The target was a YceI family protein from an Acidimicrobiales bacterium, possibly a single domain of it.

Target sequence: MATYEIDKERSTFSLRFSPSFPGMGAKISGLTGRFDAAVDHDGTIDWDAPFSGAFEMHVEDISLGNRFMTFGARQWLDPRQYDRVTGELLDVEPEGTDGFTSHVRINVKGTEVTMAATGRFDVRTHDDITVHGRSMADPREFGVALPPFLNVMVHVRWRIELNPVP

Starting minibinder, 74 residues: DDFFGDGSSDIGNVSPETLARRRKYFNKLVSLLKNGNLVPFFKLLTEVAEDDSDGQDPKEFAPKLFAFMLLVAN

The predicted pose of the binder on its target:
Amino acid sequence: MATYEIDKERSTFSLRFSPSFPGMGAKISGLTGRFDAAVDHDGTIDWDAPFSGAFEMHVEDISLGNRFMTFGARQWLDPRQYDRVTGELLDVEPEGTDGFTSHVRINVKGTEVTMAATGRFDVRTHDDITVHGRSMADPREFGVALPPFLNVMVHVRWRIELNPVP
Amino acid sequence: DDFFGDGSSDIGNVSPETLARRRKYFNKLVSLLKNGNLVPFFKLLTEVAEDDSDGQDPKEFAPKLFAFMLLVAN
């Protein structure tokens, strides 16, 4: 069992809005967190061992890659009351050779939502792990009121680089 | 592209005039979108994309800004 921390500088999230607005999106940075997994020295994952993890983005550290959009996102998140977005890994199940499915509990502005996520572990060594994947969010679950004629889902894609913690 | 640019400079050196302009435009875009005033909304959206694209081509940035406004205006 080893503990890993997210490499904030090398990890990214991206958002896309579909089906109504294909090709539109944003890139978000600022993710930190820790994960526990059993990975042997050769980089083999023990799927029978427990997985755990928690992550967060401090609102003041969130970057959408544009100063106007970053300002607007921070204002929407209401940082005087909610200084961070948080998440907790609930489960991980293997899917195929290096793939997985999982559920995460996300807290945004005090609203808790459980989201499904799918992805892959790229384990080159026990010290060199990348996790990439996707999830999809209905913005209405987070309190966003969309006109009923708009069909908008937020597609999240992520690439997380993990550093071992001694 | 430089999405967040010089974040530490933004925190320490943003002028009151820049903050005021950013807040004014954001609040006006929110108001126009919420009220369904779409022609003035897209006009202002285009002006913001010209002024605040952070070096992105405004034509490429404007759709991203629109999608963003849909998420944060409500």
């Amino acid at each position: 069992m080893a503990t890993y921390e997210i490499d904030k500088e090398r990890s990214t999230f991206s958002l896309r809005f579909s089906p109504s607005f294909p090709g539109m999106g944003a890139k978000i940075s600022g993710l930190t967190g820790r994960f526990d997994a059993a990975v042997d020295h050769d980089g083999t994952i023990d799927w029978d061992a427990p997985f755990s993890g928690a992550f967060e983005m401090h609102v003041e550290d969130i970057s959408l890659g544009n100063r106007f959009m970053t300002f607007g996102a921070r204002q929407w998140l209401d940082p005087r009351q909610y200084d961070r977005v948080t998440g907790e890994l609930l489960d991980v199940e293997p899917e195929g050779t290096d793939g997985f499915t999982s559920h995460v509990r996300i807290n945004v502005k005090g609203t808790e939502v459980t989201m499904a996520a799918t992805g892959r572990f790229d384990v080159r060594t026990h010290d060199d792990i990348t996790v990439h994947g996707r999830s999809m969010a209905d913005p209405r679950e987070f309190g966003v009121a969309l006109p009923p004629f708009l069909n908008v889902m937020v597609h999240v894609r992520w690439r997380i680089e993990l550093n071992p913690v001694p | 592209d430089d999405f967040f640019g010089d974040g530490s400079s933004d925190i320490g050196n943003v002028s009151p005039e820049t903050l005021a302009r950013r807040r004014k435009y954001f609040n006006k875009l929110v108001s126009l979108l919420k009220n369904g005033n779409l022609v003035p909304f897209f006009k202002l959206l285009t002006e913001v994309a010209e002024d605040d694209s952070d070096g992105q081509d405004p034509k490429e940035f404007a759709p991203k800004l629109f999608a963003f406004m849909l998420l944060v205006a409500n």

The site centered on a target helix running from R67 to W76, rich in aromatic side chains and flanked by strands and loops bearing F17, F21 and M24. All structures and binding outcomes described here came from computational prediction, and none was measured. Each variant was built on and compared with the baseline, the best design up to that point.

## Variant 1

V39E + D52S was predicted to improve binding and became the baseline. In binder helix 2, S52 kept the aspartate's backbone hydrogen bond to target N66 and its packing against F68, while position 39 made no consistent contact in either form. The binder shifted on the target, but these contacts did not explain the gain.

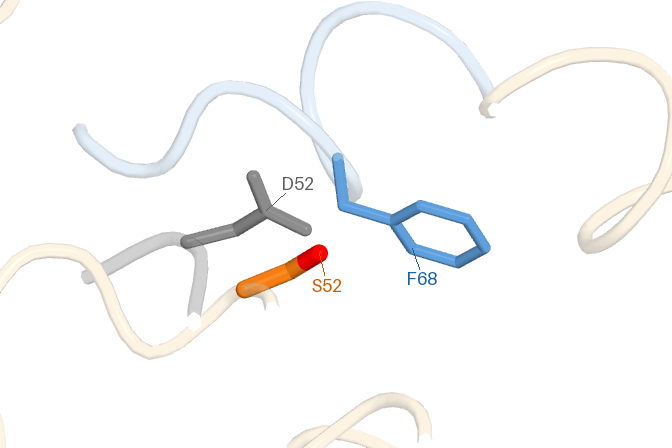
D52S beside target F68, with the old side chain in gray, the new one in orange and the target's residues in blue. Here and below, any dashes link polar atoms that lie close in one sampled model; only those that persist from model to model count as bonds in the text.

## Variant 2

L70F + L71F ranked lower. In helix 3, L70 had only grazed the target, whereas F70 rested against target P147 and L150. F71 kept target F17 but exchanged M24 and L146 for W76, P139, V144 and V154.

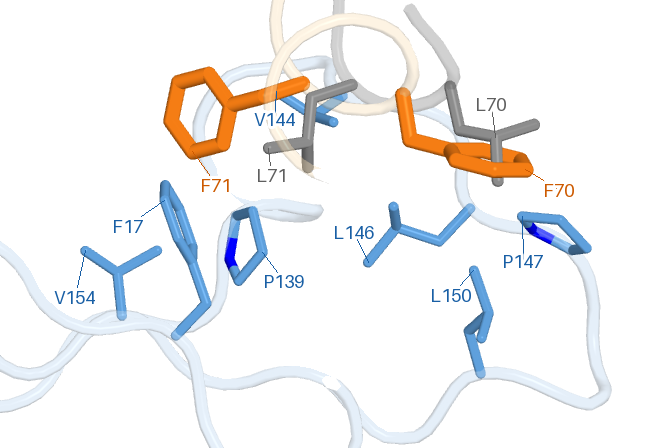
L70F + L71F among target F17, P139, V144, P147 and L150.

## Variant 3

L70F alone was predicted to impair binding severely. The ring again met target P147 and L150, suggesting that this loop accommodated extra bulk poorly. Since the double mutant lost less, L71F may have partly compensated there.

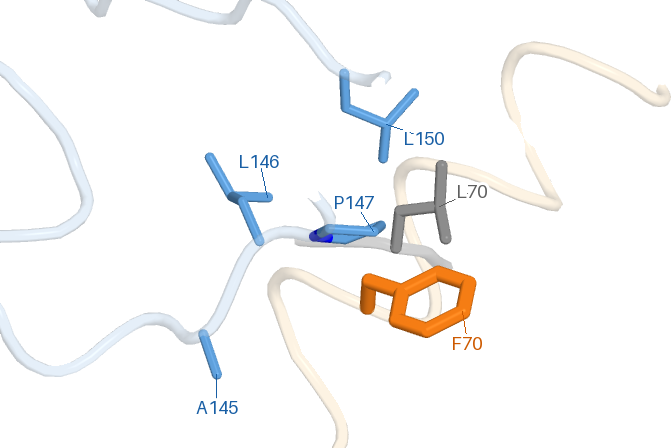
L70F beside target A145, L146, P147 and L150.

## Variant 4

With R22Y, predicted affinity increased, and the mutation was carried forward. R22, in helix 1, had placed a positive charge near target R67. Tyrosine packed against that arginine while keeping target F68 and F71, plausibly replacing repulsion with a favorable ring contact. Elsewhere, binder D2 gained a salt bridge to target R16, and binder I11 and V14 reached target T70 and R67, respectively.

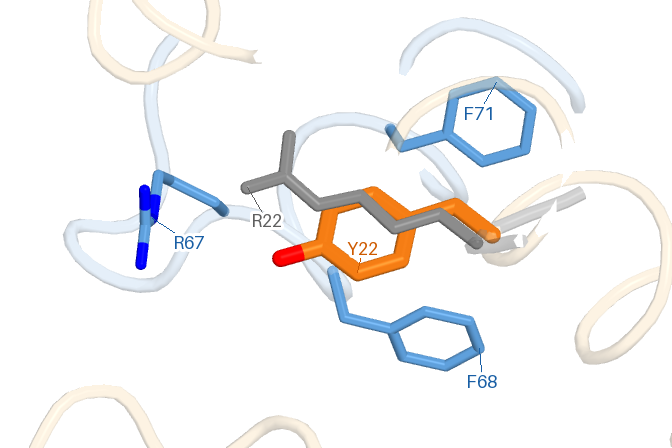
R22Y with target R67, F68 and F71.

## Variant 5

S53F + L71F was expected to be a weaker binder. Loop position 53 only brushed target N66 before and after, so the new ring probably stayed exposed. Binder F71 retained target F17, F21 and M24 and added P139, V144, L146 and V152, yet the wider contact brought no net benefit.

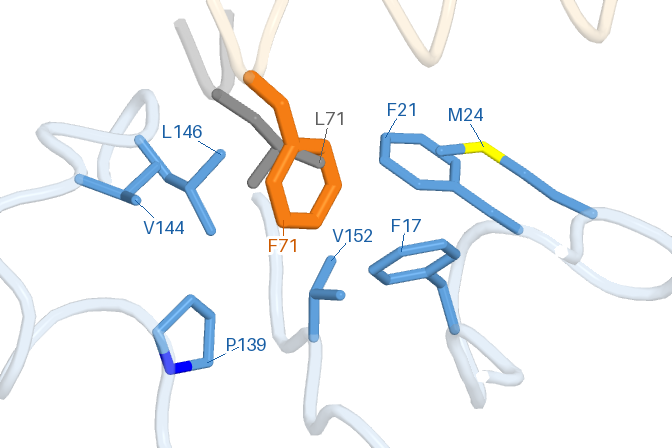
L71F among target F17, F21, M24, P139 and V144.

## Variant 6

G5M + F61M was predicted to diminish binding. M5, in the N-terminal loop, settled against target G65, but M61 in helix 3 lost the phenylalanine's contact with target M69. Binder D54 also lost its packing on target N66 and its hydrogen bond to R67, which may have outweighed the new contact.

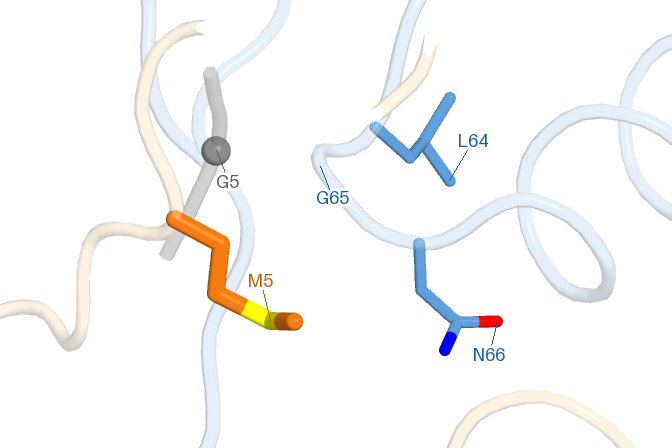
G5M near target L64, G65 and N66.

## Variant 7

F26G ranked far lower, and no reliable complex emerged. From helix 1, F26 had covered target F68, F71, G72 and Q75. Glycine removed a ring that probably filled the space over target G72, and may also have destabilized the binder's helix.

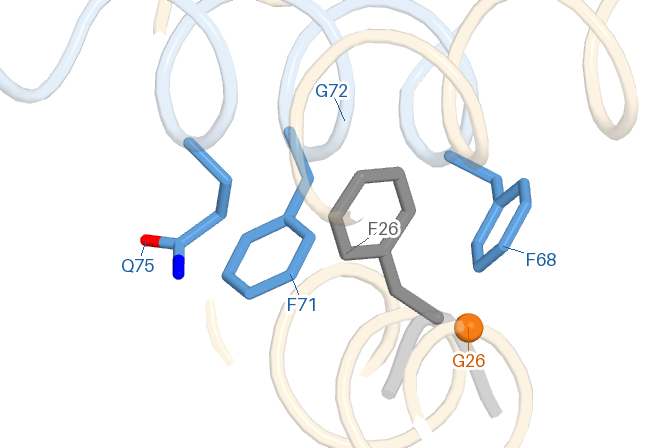
F26G laid onto the earlier design's pose, with target F68, F71, G72 and Q75.

## Variant 8

S8D + I11D + L71M left predicted affinity about the same and was not kept. Loop residue I11 had packed on target T70 and F71; aspartate instead hydrogen-bonded to T70 and the G65 backbone. M71 traded target F21 for V144, and position 8 had no lasting contact. Gains and losses may have balanced.

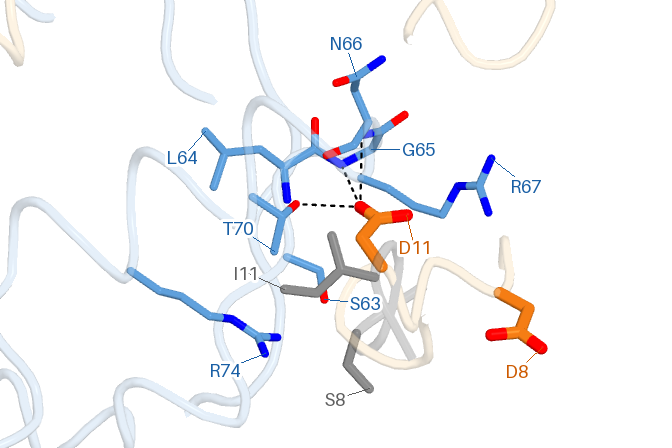
S8D + I11D near target S63, G65, R67 and T70.

## Variant 9

Predicted affinity decreased sharply with Y22W + D54S. W22 kept the tyrosine's partners, but S54 gave up the loop aspartate's salt bridge to target R67 and its hydrogen bond to that residue's backbone. Losing this anchor seemed the likelier cause, although tryptophan's bulk could have contributed.

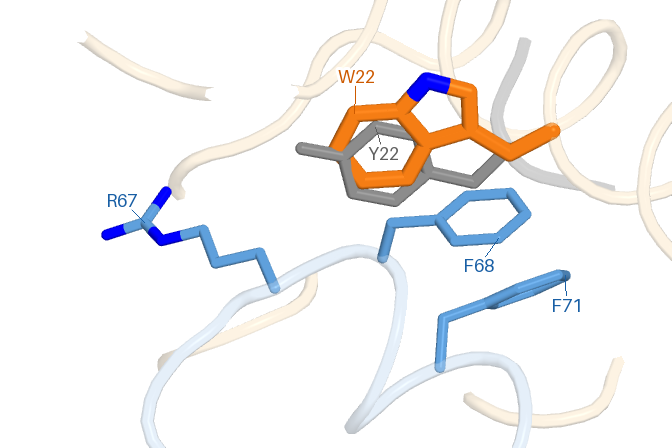
Y22W with target R67, F68 and F71.

## Variant 10

Y22W + L65P + L71W ranked far below the baseline and could not be placed with confidence. Binder Y22 and L65 had both touched target F68, and L71 had lain against target F17, F21 and M24. Proline may have disrupted helix 3, or the tryptophans may have crowded the interface.

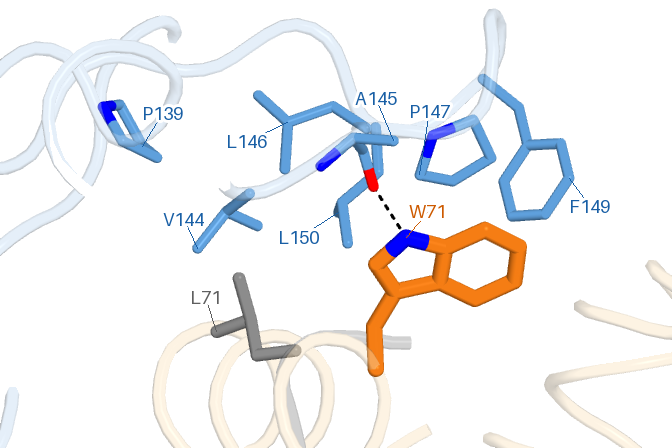
L71W near target P139, V144, L146 and L150.

## Variant 11

R23M + F61H + L71Y was predicted to impair binding greatly, leaving the binding mode uncertain. R23 had leaned on target F71, F61 on target N66 and M69, and L71 on the patch around target F17. More polar rings may have suited these largely hydrophobic surfaces poorly.

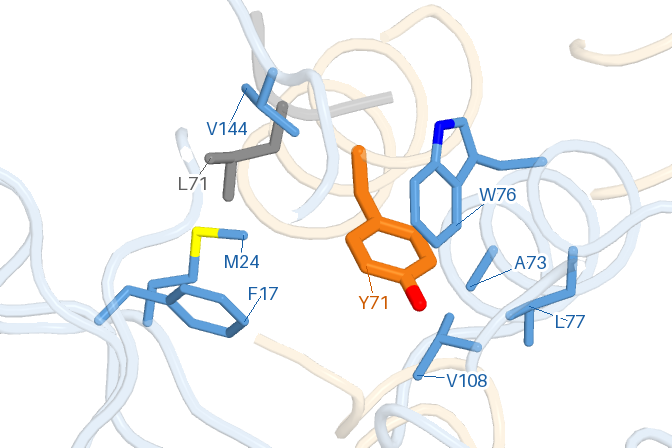
L71Y laid onto the earlier design's pose, with target F17, M24, W76 and V144.

## Variant 12

V48T ranked about level with the baseline, which stayed in place. Threonine, similar in shape to valine, preserved this helix 2 contact with target F68. Binder N27 gained a hydrogen bond to target Q75, while binder D2 lost its salt bridge.

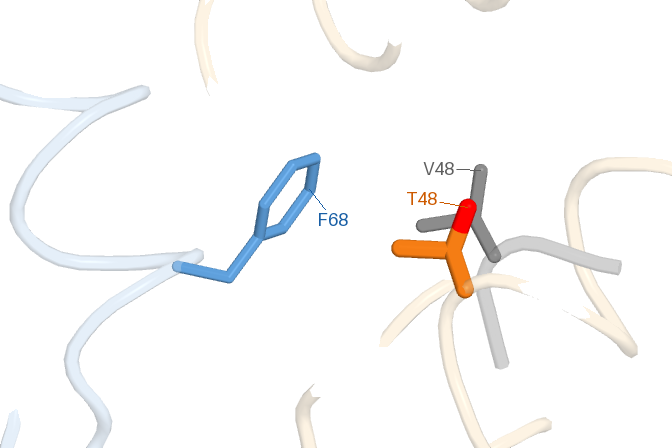
V48T beside target F68.

## Variant 13

F4L + R23F + V48N was expected to be a much weaker binder and gave no dependable pose. F4 had contacted target G65 and M69, R23 target F71, and V48 target F68. Poorer hydrophobic packing at positions 4 and 48 was plausible, but no mutation was isolated.

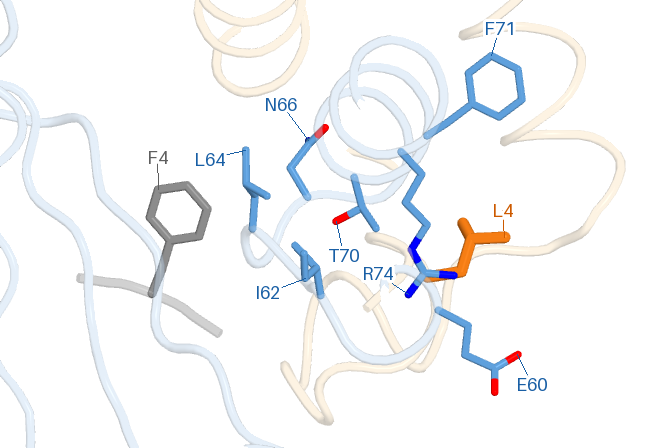
F4L laid onto the earlier design's pose, with target L64, N66, T70 and F71.

## Variant 14

S8D + I11L + L33Y was predicted to boost binding, and all three mutations entered the baseline. L11 kept target T70 and F71 and extended to R67 and R74, while binder S9 gained a hydrogen bond to target S63. D8 made no stable contact, and Y33 newly skimmed target P147. A better seated N-terminal loop could explain the gain, though the mutations were not tested separately.

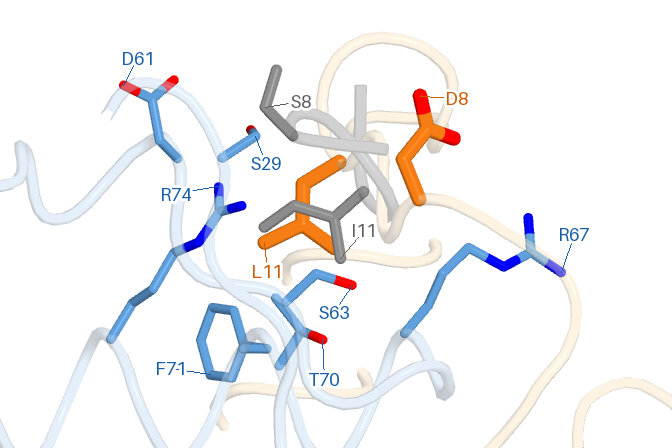
S8D + I11L near target S63, R67, T70, F71 and R74.

## Variant 15

R23V + V72W + N74L ranked much lower. V23 still met target F71, and W72 reached beyond target W76 to L15 and A73. L74 lost the terminal asparagine's hydrogen bond to the backbone of target A145, and binder L29 left target F68. Crowding and the missing bond may both have mattered.

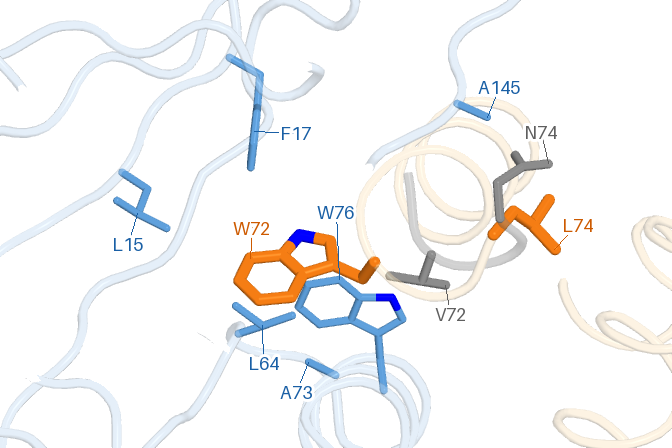
V72W + N74L with target L15, A73, W76 and A145.

## Variant 16

For Y22R + A67I + L71F, predicted affinity decreased steeply. R22 restored the like charge near target R67 and lost the tyrosine's aromatic partners, consistent with variant 4 in reverse. In helix 3, I67 added target M24, while binder F71 moved off target F21 and M24, so these changes could also have contributed.

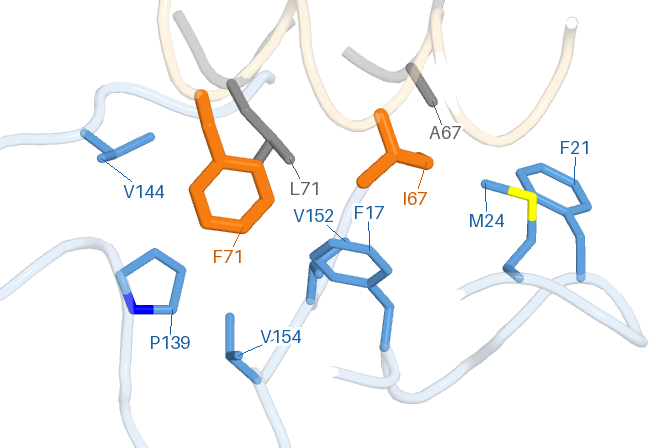
A67I + L71F among target F17, F21, M24 and V144.

## Variant 17

L11S + R23V + F26V was predicted to diminish binding markedly, with no trustworthy placement. Each original residue had touched target F71, so the smaller side chains probably stripped away much of the packing around that ring.

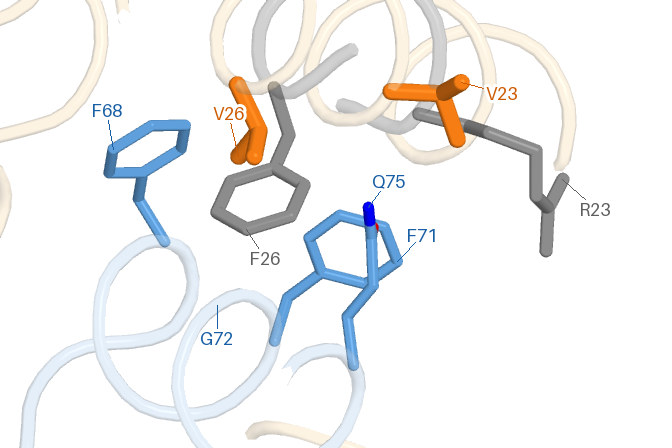
R23V + F26V with target F68, F71, G72 and Q75.

## Variant 18

A far weaker binder was expected from L11T + F26R + D54T, whose position on the target was unresolved. The mutations shortened L11, put a charge in place of the F26 ring and removed the partner of target R67 in a salt bridge. Any of these could have loosened the hold on the target helix.

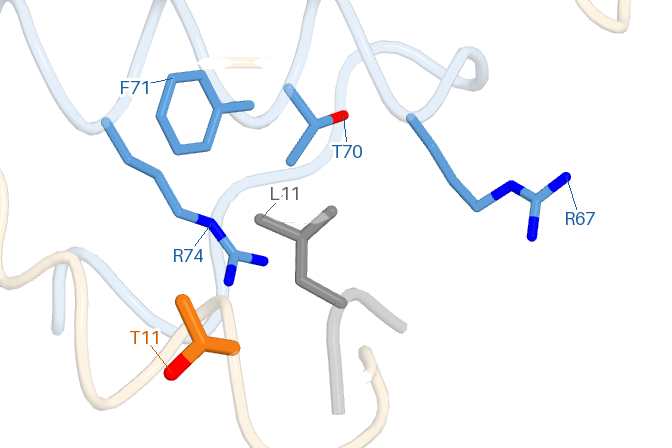
L11T laid onto the earlier design's pose, with target R67, T70, F71 and R74.

## Variant 19

F61N + L71F ranked far lower. N61 hydrogen-bonded to target N66 but lost the ring's packing on N66 and M69, and binder F71 exchanged target F21 for P139, V144 and V154. Binder F26 also came off target F71. The new contacts apparently could not replace the lost packing.

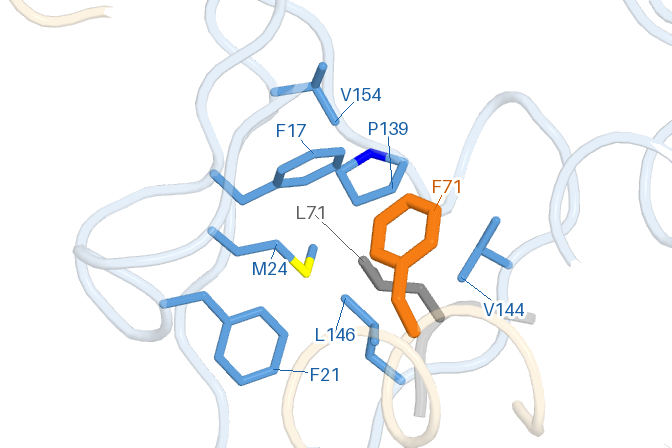
L71F among target F17, F21, M24, P139, V144 and V154.

## The final design and the target's preferences

The best design was variant 14, which carried S8D + I11L + R22Y + L33Y + V39E + D52S. It ranked far higher than the start, and its interface was predicted with confidence.

Final sequence: DDFFGDGDSDLGNVSPETLARYRKYFNKLVSLYKNGNLEPFFKLLTEVAEDSSDGQDPKEFAPKLFAFMLLVAN

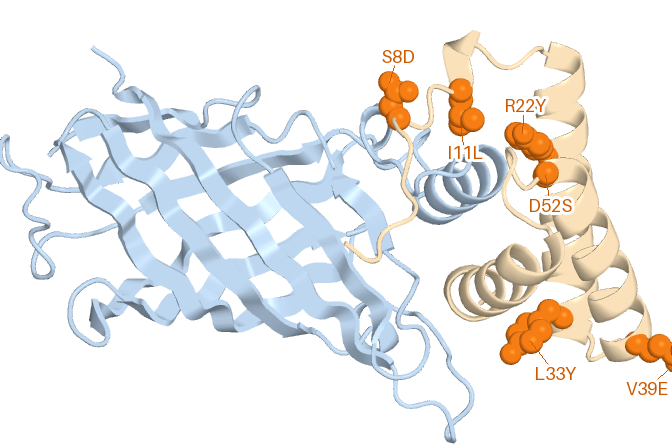
The final complex, with the target in pale blue, the binder in pale orange and side chains that differ from the start as orange spheres.

The predictions favored a binder that enclosed target F68 and F71 in aromatic and aliphatic side chains. Single mutations supported phenylalanine at binder position 26 and tyrosine over arginine at 22, while 48 accepted valine or threonine. Combined mutations pointed less directly to aspartate at 54 for target R67, phenylalanine at 61 for target M69, and leucine at 11 along the target helix.

Near target F17 and F21, the predictions favored leucines at binder positions 70 and 71. Phenylalanine at 70 was costly, and every variant with an aromatic residue at 71 ranked lower, although none changed that position alone. They also argued against a positive charge beside target R67, small or charged replacements for binder F26 and, tentatively, proline within helix 3 or bulk that merely added contacts.